User: Here are a nanobody and its target, a ComEA family DNA-binding protein from Massilicoli timonensis.

Target: MKHWIALAVLLLFYVSQTYSAIDLSAFELEKITVEIKGEVTNPGIYHVEQDACYEDVIALAGGITKNASLDAINLSKRVVHESVIVIPKIQSTCISLNQASEEELMRLTGVGAATAKRIIAYRTTTPFQTIEDVMKVKGIKEKLFQKMKDDLCL

Starting design: QVQLVESGGGSAQPGGSLRLSCAVSGSISDNISIGWFRQAPGKQRELVARIYNGWPGANYADSVKGRFTISRDNGWNTVYLQSNSLKPEDSAVYYCNVKDYLLSPPRILKYWGQGTQVTVSS

Backbone model:
């Protein structure tokens, strides 16, 4: 039997195994690492393909919470390796019954200067404990309260 | 396994309209994104429009905003691209793409349709 043929076959087999391993390793290096935090269902570290965008990472994290805001997020933006994506919370624009100025209180539906002053007078003596307590102020009853309640906080 | 079949391509005059359809069959999760991509000769494939079923609204390329509208039926069996005010620059092969976002472990499964040709005469 010609031993040089056997050596050539073994060499070809070895080269084939080496190229296959190299090719597989090169494909694995295309993944990128990104951290997502904030108002997402499953914050954490994700490994994604190099062409992944912000939408992909948010979707892999199980989507956004009910308190999330995507207004400042470019969903099509490509993710950069080792970057951090922070999904912000919806900012509250509510009017504080206990802390708002007269001018701020007048932004409430049905509240003029007189009613705003009555709210301030009431809280000076008795701080509001619930938003429903605003109905204890003269001029604010159930029907008006229902129109303003989503704009109130303590 | 997911299968995608595009239809509704063809020829149009400038300013005309075409409605592209993508029929989706097979098993997909409740966590998916569906998009339309296009590729003109000698150019890279580009995003045209995309919707994700986890929030309202759609994402459009700047070149088609106000002219194209992506939509879906209630069961996600068919996704549409209403292509209005067509220009010669819109001539391309249009591809439907589905991304199925698996959560455990996190993976993105991608599916492509065969494409449908859109030709807008000059």
């Amino acid at each position: 039997m010609k031993h040089w043929i056997a050596l050539a076959v073994l060499l070809l087999f070895y080269v084939s195994q080496t190229y296959s391993a190299i090719d597989l390793s090169a494909f694995e290096l295309e993944k990128i690492t990104v951290e997502i935090k904030g108002e997402v269902t499953n914050p954490g570290i994700y490994h994604v393909e190099q062409d992944a965008c912000y939408e992909d990472v948010i979707a892999l994290a199980g989507g956004i919470t009910k308190n999330a805001s995507l207004d400042a997020i470019n969903l099509s933006k490509r993710v950069v390796h080792e970057s951090v994506i922070v999904i912000p919370k919806i900012q509250s624009t509510c009017i504080s019954l206990n802390q708002a100025s007269e001018e701020e209180l007048m932004r409430l539906t049905g509240v003029g200067a007189a009613t705003a002053k009555r709210i301030i007078a009431y809280r000076t003596t008795t701080p509001f404990q619930t938003i429903e307590d605003v109905m204890k102020v003269k001029g604010i009853k159930e029907k008006l309260f229902q129109k303003m309640k989503d704009d109130l906080c303590l | 396994q997911v299968q995608l079949v595009e239809s509704g391509g063809g020829s149009a005059q400038p300013g005309g309209s075409l409605r592209l359809s993508c029929a989706v069959s097979g098993s997909i999760s409740d966590n998916i994104s569906i998009g339309w991509f296009r590729q003109a000769p000698g150019k890279q494939r580009e995003l045209v429009a995309r919707i994700y079923n986890g929030w309202p609204g759609a994402n459009y390329a700047d070149s088609v905003k106000g002219r194209f509208t992506i939509s879906r039926d209630n069961g996600w069996n068919t996704v549409y691209l209403q292509s209005n005010s067509l220009k010669p620059e819109d001539s391309a092969v249009y591809y439907c793409n589905v991304k199925d976002y698996l959560l455990s472990p996190p993976r993105i499964l991608k599916y492509w349709g065969q494409g449908t040709q859109v030709t807008v005469s000059s």

How does the binder sit?

Model: It lies across a target helix. With each chain numbered sequentially, binder Arg50 and Lys99 form salt bridges to the helix's Glu55 and Asp56, and binder Lys110 pairs with target Glu49 and Asp51. Binder Tyr101 hydrogen-bonds to target Asp56 and joins Tyr52, Leu103 and Ile108 around target Ala59 and Leu60. In CDR2, Trp55 rests on a largely hydrophobic patch.

All structures and binding effects here are computed estimates, untested by experiment.

User: For the first round, can I order Tyr52Gly with Leu102Ala without worrying about losing binding?

Model: No, predicted binding drops sharply. Glycine removes the ring resting on target Ala59, and binder Asn59 loses its hydrogen bond to target Ser76. Position 102 is peripheral either way, so the missing ring is the likelier cause.

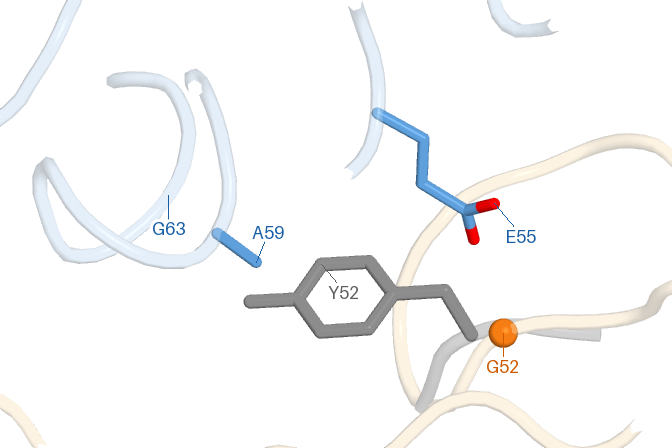
Tyr52Gly, with the old side chain gray, the new residue orange, and target Glu55, Ala59 and Gly63 blue. In every panel, a dashed line is a polar contact in that particular model; a bond that most other predictions lack is treated as absent in the text.

User: Is binding gained or reduced with Tyr52Gly and Arg107Tyr?

Model: Reduced, in the prediction. Position 52 again leaves target Ala59, while the new tyrosine only grazes target Lys31 and Leu60, apparently too little to compensate.

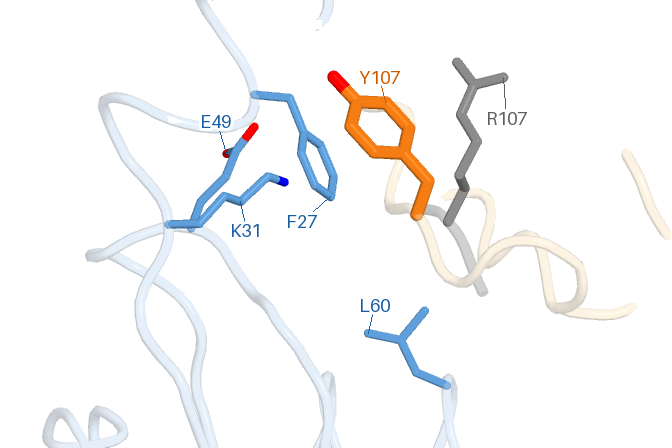
Arg107Tyr near target Lys31, Glu49 and Leu60.

User: Do Ser33Tyr, Tyr52Phe and Leu103Phe make this a weaker binder?

Model: Yes, it is predicted to be much weaker. Both phenylalanines keep their predecessors' contacts, and position 33 stays marginal. Binder Asn59 loses its bond to target Ser76, but the contacts hardly explain so large a drop.

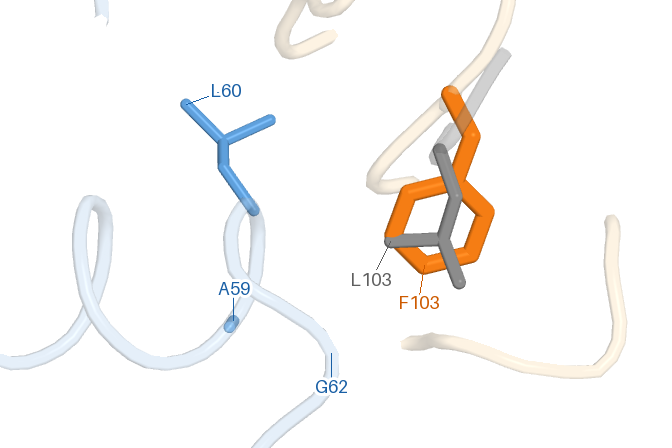
Leu103Phe beside target Ala59, Leu60 and Gly62.

User: Can I order Ser33Val, Tyr101Ile and Ile108Tyr without losing binding?

Model: No, expect a large loss. The binder can no longer be placed reliably, so its new contacts are unknown. Binder Tyr101 and Ile108 normally cover target Asp56 and Leu60, and isoleucine cannot supply Tyr101's hydrogen bond.

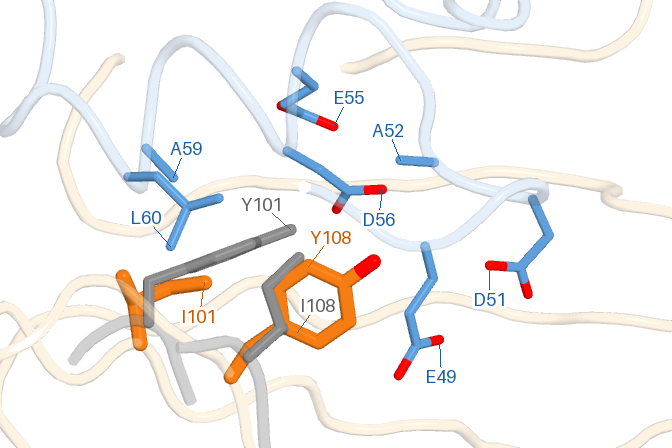
Tyr101Ile and Ile108Tyr with target Asp56, Ala59 and Leu60.

User: Is binding gained or reduced with Asn31Lys and Tyr52Gly?

Model: Reduced, by the model's estimate. Target Ala59 loses both the tyrosine ring and its backbone hydrogen bond with binder Asn31. The lysine lies against target Gly62 instead, seemingly a poor exchange.

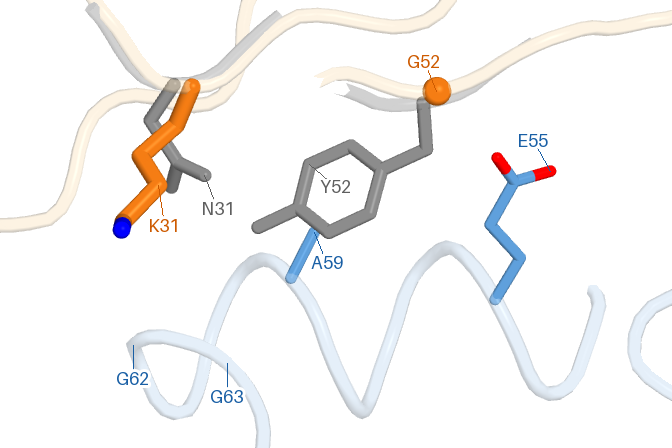
Tyr52Gly and Asn31Lys near target Glu55, Ala59 and Gly62.

User: Do Asn59Trp and Pro106Leu weaken binding?

Model: Yes, predicted binding is far weaker. The tryptophan trades the bond to target Ser76 for contacts with target Leu70, Leu75 and the Ile73 backbone, while position 106 leaves target Tyr46. The binder shifts, perhaps to fit the bulky ring, and its Asn31 and Tyr52 let go of target Ala59.

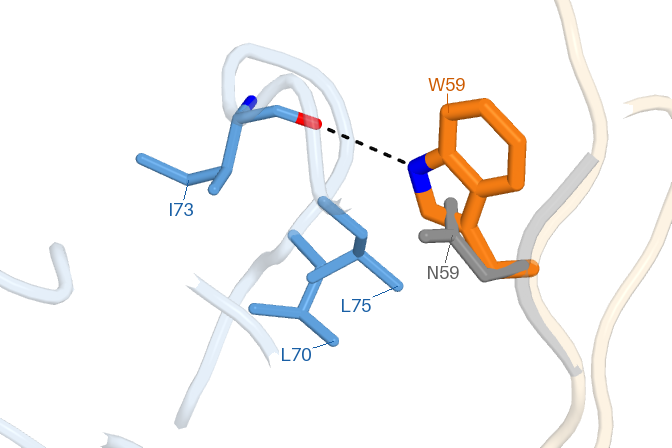
Asn59Trp by target Leu70, Ile73 and Leu75, with the old binder overlaid on the new pose.

User: Is it safe for binding to order Ser33Ala, Tyr52Thr and Leu103Phe?

Model: No, binding is expected to drop. Phenylalanine preserves the leucine's contacts, and position 33 has little to lose. Threonine, however, seems too short to reach target Ala59 as tyrosine does.

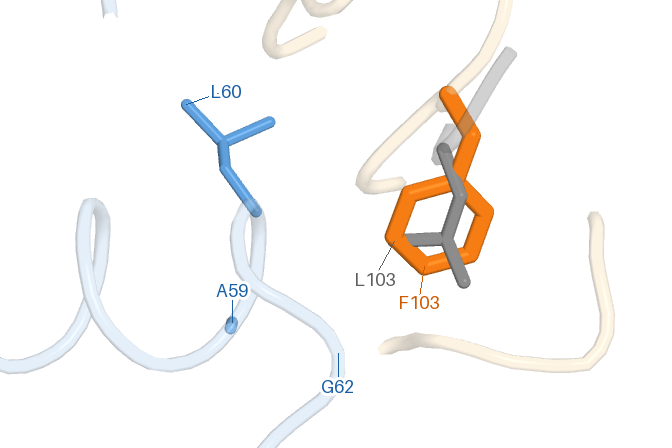
Leu103Phe with target Ala59, Leu60 and Gly62.

User: Is binding gained or reduced with Trp55Phe and Gly57Ala?

Model: Gained, in the prediction, making this the best design so far, and both mutations carry forward. Phenylalanine meets the same target residues as tryptophan: Glu55, Ile58, Ile64, Leu70 and Leu75. Position 57 stays off the target, while binder Ser33 gains a hydrogen bond to target Glu55. The smaller ring may fit the patch more comfortably, or alanine may steady the loop; this round cannot separate them.

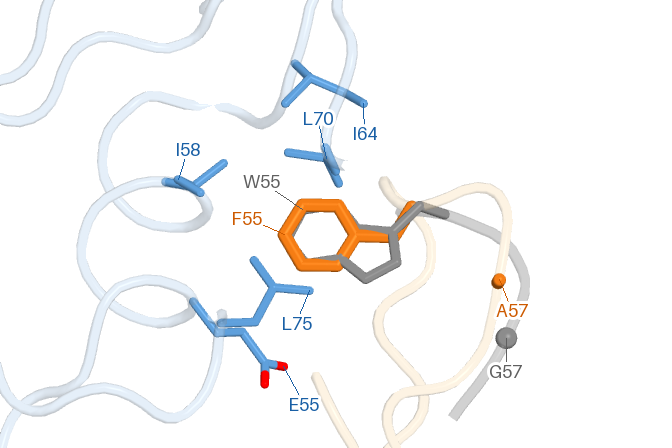
Trp55Phe and Gly57Ala with target Glu55, Ile58, Ile64, Leu70 and Leu75.

User: Do Tyr101Leu and Ile108Leu make that design a weaker binder?

Model: Yes, much weaker in the model, which finds no dependable placement. Leucines keep the hydrophobic character, but the aromatic ring and its hydrogen bond to target Asp56 are gone, suggesting that greasiness alone is insufficient here.

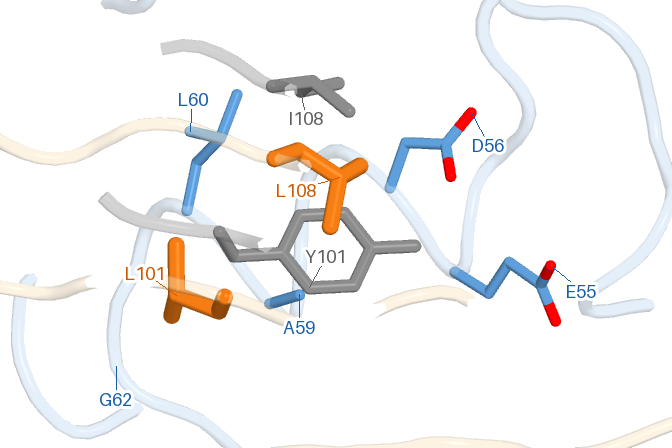
Tyr101Leu and Ile108Leu with target Asp56, Ala59 and Leu60.

User: Can I order Tyr101Thr, Leu102Phe and Leu103Ile without sacrificing binding?

Model: No, computed binding falls steeply. Threonine still meets target Ala59 and Leu60 but misses Asp56, and the other two side chains merely skim the surface. The binder shifts, and its Pro106 leaves target Tyr46.

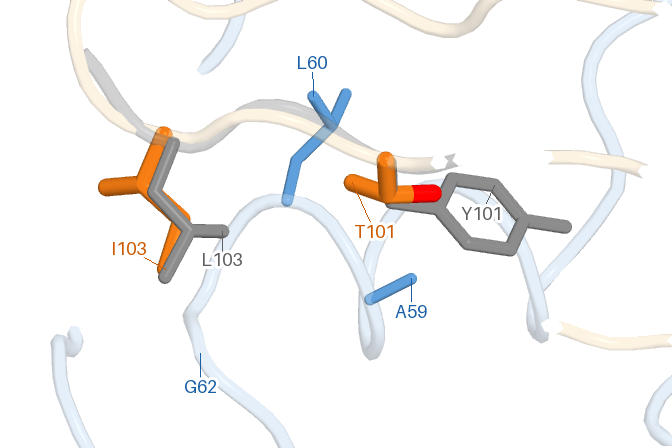
Tyr101Thr and Leu103Ile by target Ala59, Leu60 and Gly62, with the old binder overlaid on the new pose.

User: Is binding gained or reduced with Asn59Tyr, Tyr101His and Lys110His?

Model: Greatly reduced, the prediction says. Binder His101 keeps the bond to target Asp56 but loses target Leu60. Position 59 gives up target Ser76, and position 110 loses its salt bridges to target Glu49 and Asp51, probably because histidine is shorter than lysine and mostly neutral.

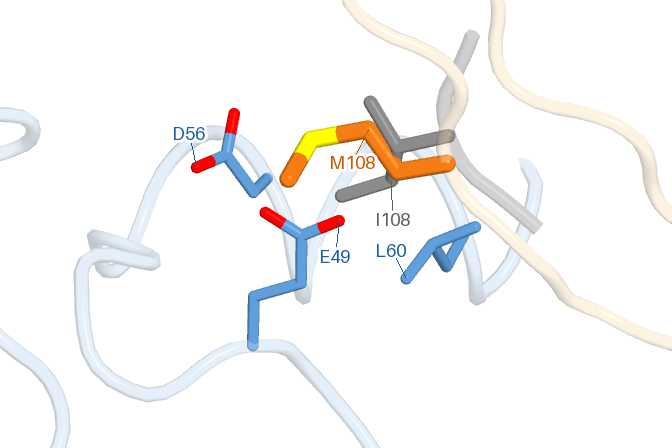
Ile108Met near target Glu49, Asp56 and Leu60.

User: What about that mutation, Ile108Met, together with Tyr52Asp? Is the binder weaker?

Model: Yes, far weaker by prediction; this round comes just before the one with the histidines. No reliable arrangement emerges. Aspartate replaces the ring on target Ala59 with a negative charge near target Glu55, where repulsion is plausible, though methionine may also disturb the contacts with target Asp56 and Leu60.

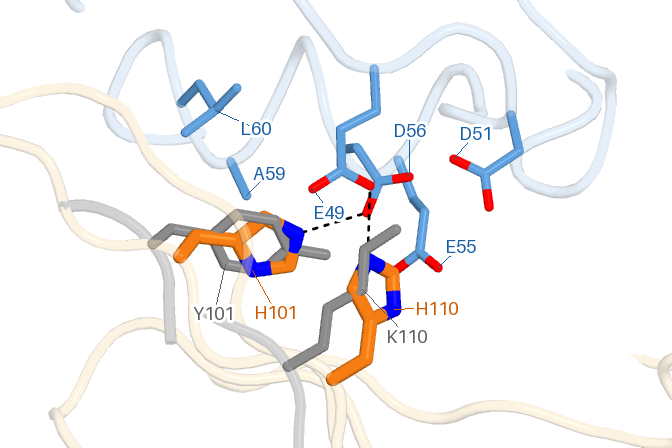
Tyr101His and Lys110His with target Glu49, Asp51, Asp56 and Leu60.

User: Can I order Tyr52Phe, Leu102Ile and Leu103Asn and keep binding?

Model: No, a large drop is predicted. The ring stays on target Ala59 and position 102 remains peripheral, but polar asparagine gives up leucine's close fit against target Leu60 and Gly62. As in the earlier round with Tyr52Phe, binder Asn59 loses its bond to target Ser76.

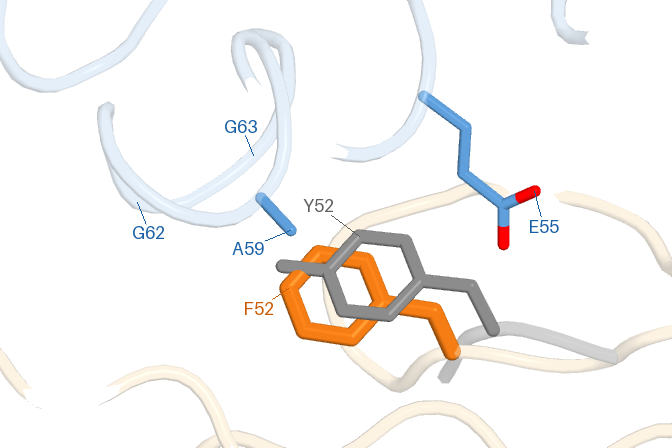
Tyr52Phe beside target Glu55, Ala59, Gly62 and Gly63.

User: Is binding gained or reduced with Asn31Met, Arg50Lys and Asn59Thr?

Model: Sharply reduced in the model, with no trustworthy pose. The original residues engage the target's Ala59 backbone, Glu55 and Ser76, so changing these polar anchors together may leave too little to orient the binder.

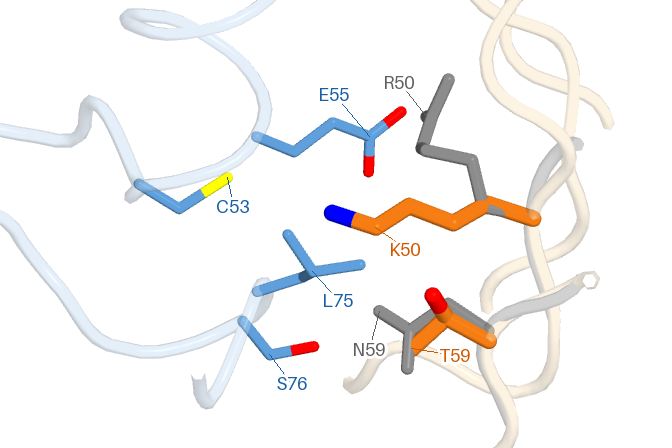
Asn59Thr and Arg50Lys by target Glu55, Leu75 and Ser76, with the variant overlaid on the earlier pose.

User: Do Asn53Ser and Ile108Val make it a weaker binder?

Model: No, predicted binding is about unchanged, and the best design so far stays. Position 53 is off the interface either way. Valine loses target Asp56 but keeps Leu60, so a small trim seems tolerable.

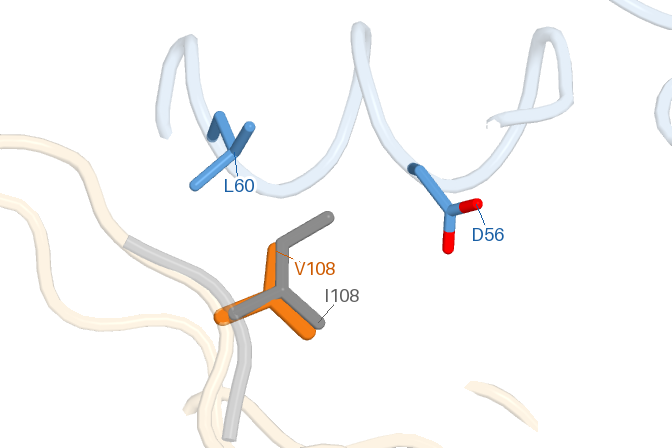
Ile108Val beside target Asp56 and Leu60.

User: Can I order Tyr52His and Gly54Ala without worrying about binding?

Model: No, binding is expected to fall. Histidine still meets target Ala59, and alanine only brushes target Gly63 and Ile64. The cost may be indirect: binder Ser33 loses its bond to target Glu55, and binder Phe55 leaves target Ile64.

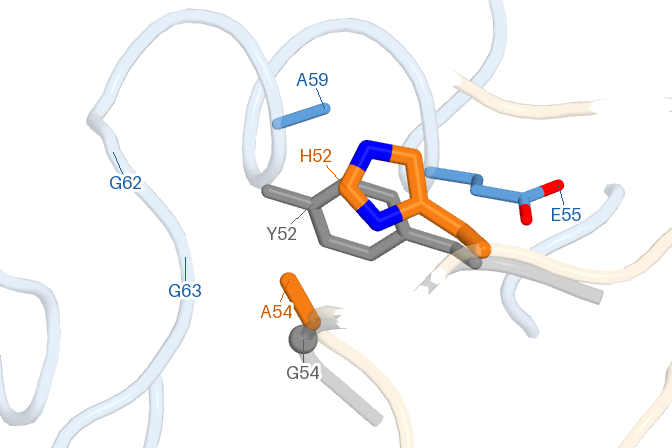
Tyr52His and Gly54Ala near target Glu55, Ala59 and Gly63.

User: Is binding gained or reduced with Arg50Lys, Gly54Met and Asn59Lys?

Model: Reduced, as modelled. The lysines still engage target Glu55 and Ser76, and methionine reaches target Gly63. The binder shifts, gaining contacts elsewhere while its Ser33 loses the bond to target Glu55. These contacts do not clearly explain the decline.

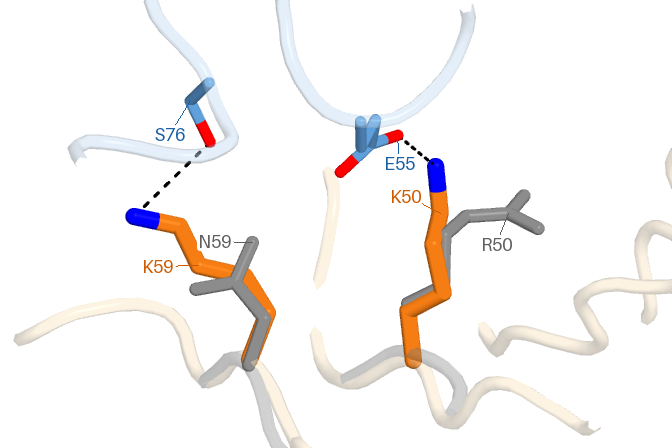
Asn59Lys and Arg50Lys by target Glu55 and Ser76, with the old binder overlaid on the new pose.

User: Do Ile28Leu, Gly54Leu and Pro106Leu weaken the binder?

Model: No, it is predicted to bind more strongly, and all three are kept. Binder Leu54 rests against target Gly62, where the lack of a side chain leaves the backbone accessible. Binder Leu106 trades target Tyr46 for a backbone hydrogen bond to target Lys31, while position 28 stays clear of the interface. As the binder resettles, its Phe55 gains target Ala59 and Gly63 but leaves Leu75, and its Leu103 leaves target Leu60. Better coverage of the target loop after the helix may help, but no single mutation can take the credit.

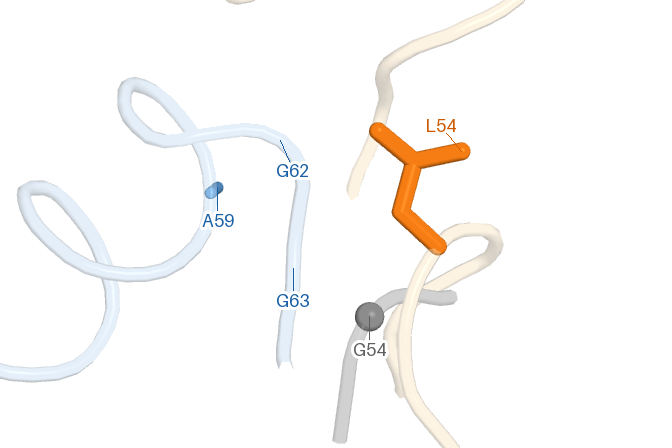
Gly54Leu by target Ala59, Gly62 and Gly63, with the old binder overlaid on the new pose.

User: Which design is best overall?

Model: The predictions favor the one carrying Ile28Leu, Gly54Leu, Trp55Phe, Gly57Ala and Pro106Leu: QVQLVESGGGSAQPGGSLRLSCAVSGSLSDNISIGWFRQAPGKQRELVARIYNLFPAANYADSVKGRFTISRDNGWNTVYLQSNSLKPEDSAVYYCNVKDYLLSPLRILKYWGQGTQVTVSS

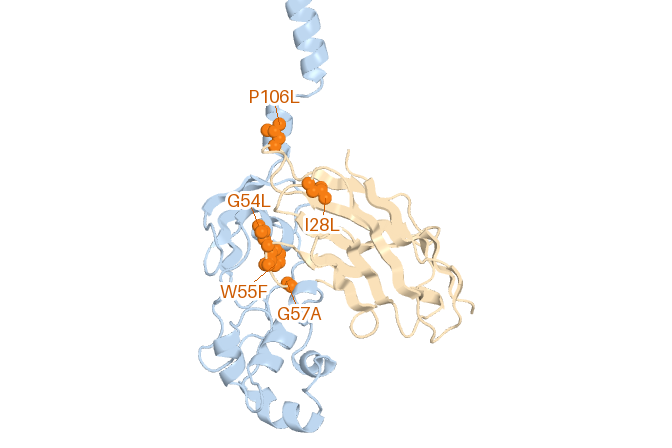
The final complex, with the target pale blue, the binder pale orange and side chains that differ from the start as orange spheres.

User: What does this target want from a binder?

Model: The predictions favor positive charges and hydrogen-bonding aromatic rings facing its acidic surface. In the final model, binder Arg50 pairs with target Glu55, Lys99 with target Glu55 and Asp56, and Lys110 with target Asp51. Binder Tyr101 bonds to target Asp56 while covering Ala59 and Leu60. Binder Tyr52 now bonds to target Glu55 and lies against Leu75, and binder Asn59 bonds to target Glu55 and Ser76.

Beside these, they favor hydrophobic CDR2 side chains: Phe55 on target Ile58, Ile64 and Leu70, and Leu54 on target Gly62. At binder position 108, isoleucine or valine appears to suit.

They argue against replacing binder Tyr52 or Tyr101, even with other rings, and against changing Asn31, Arg50, Asn59, Leu103 or Lys110. Every such variant has weaker predicted binding, though each carries several mutations, so the blame on any one position remains an inference.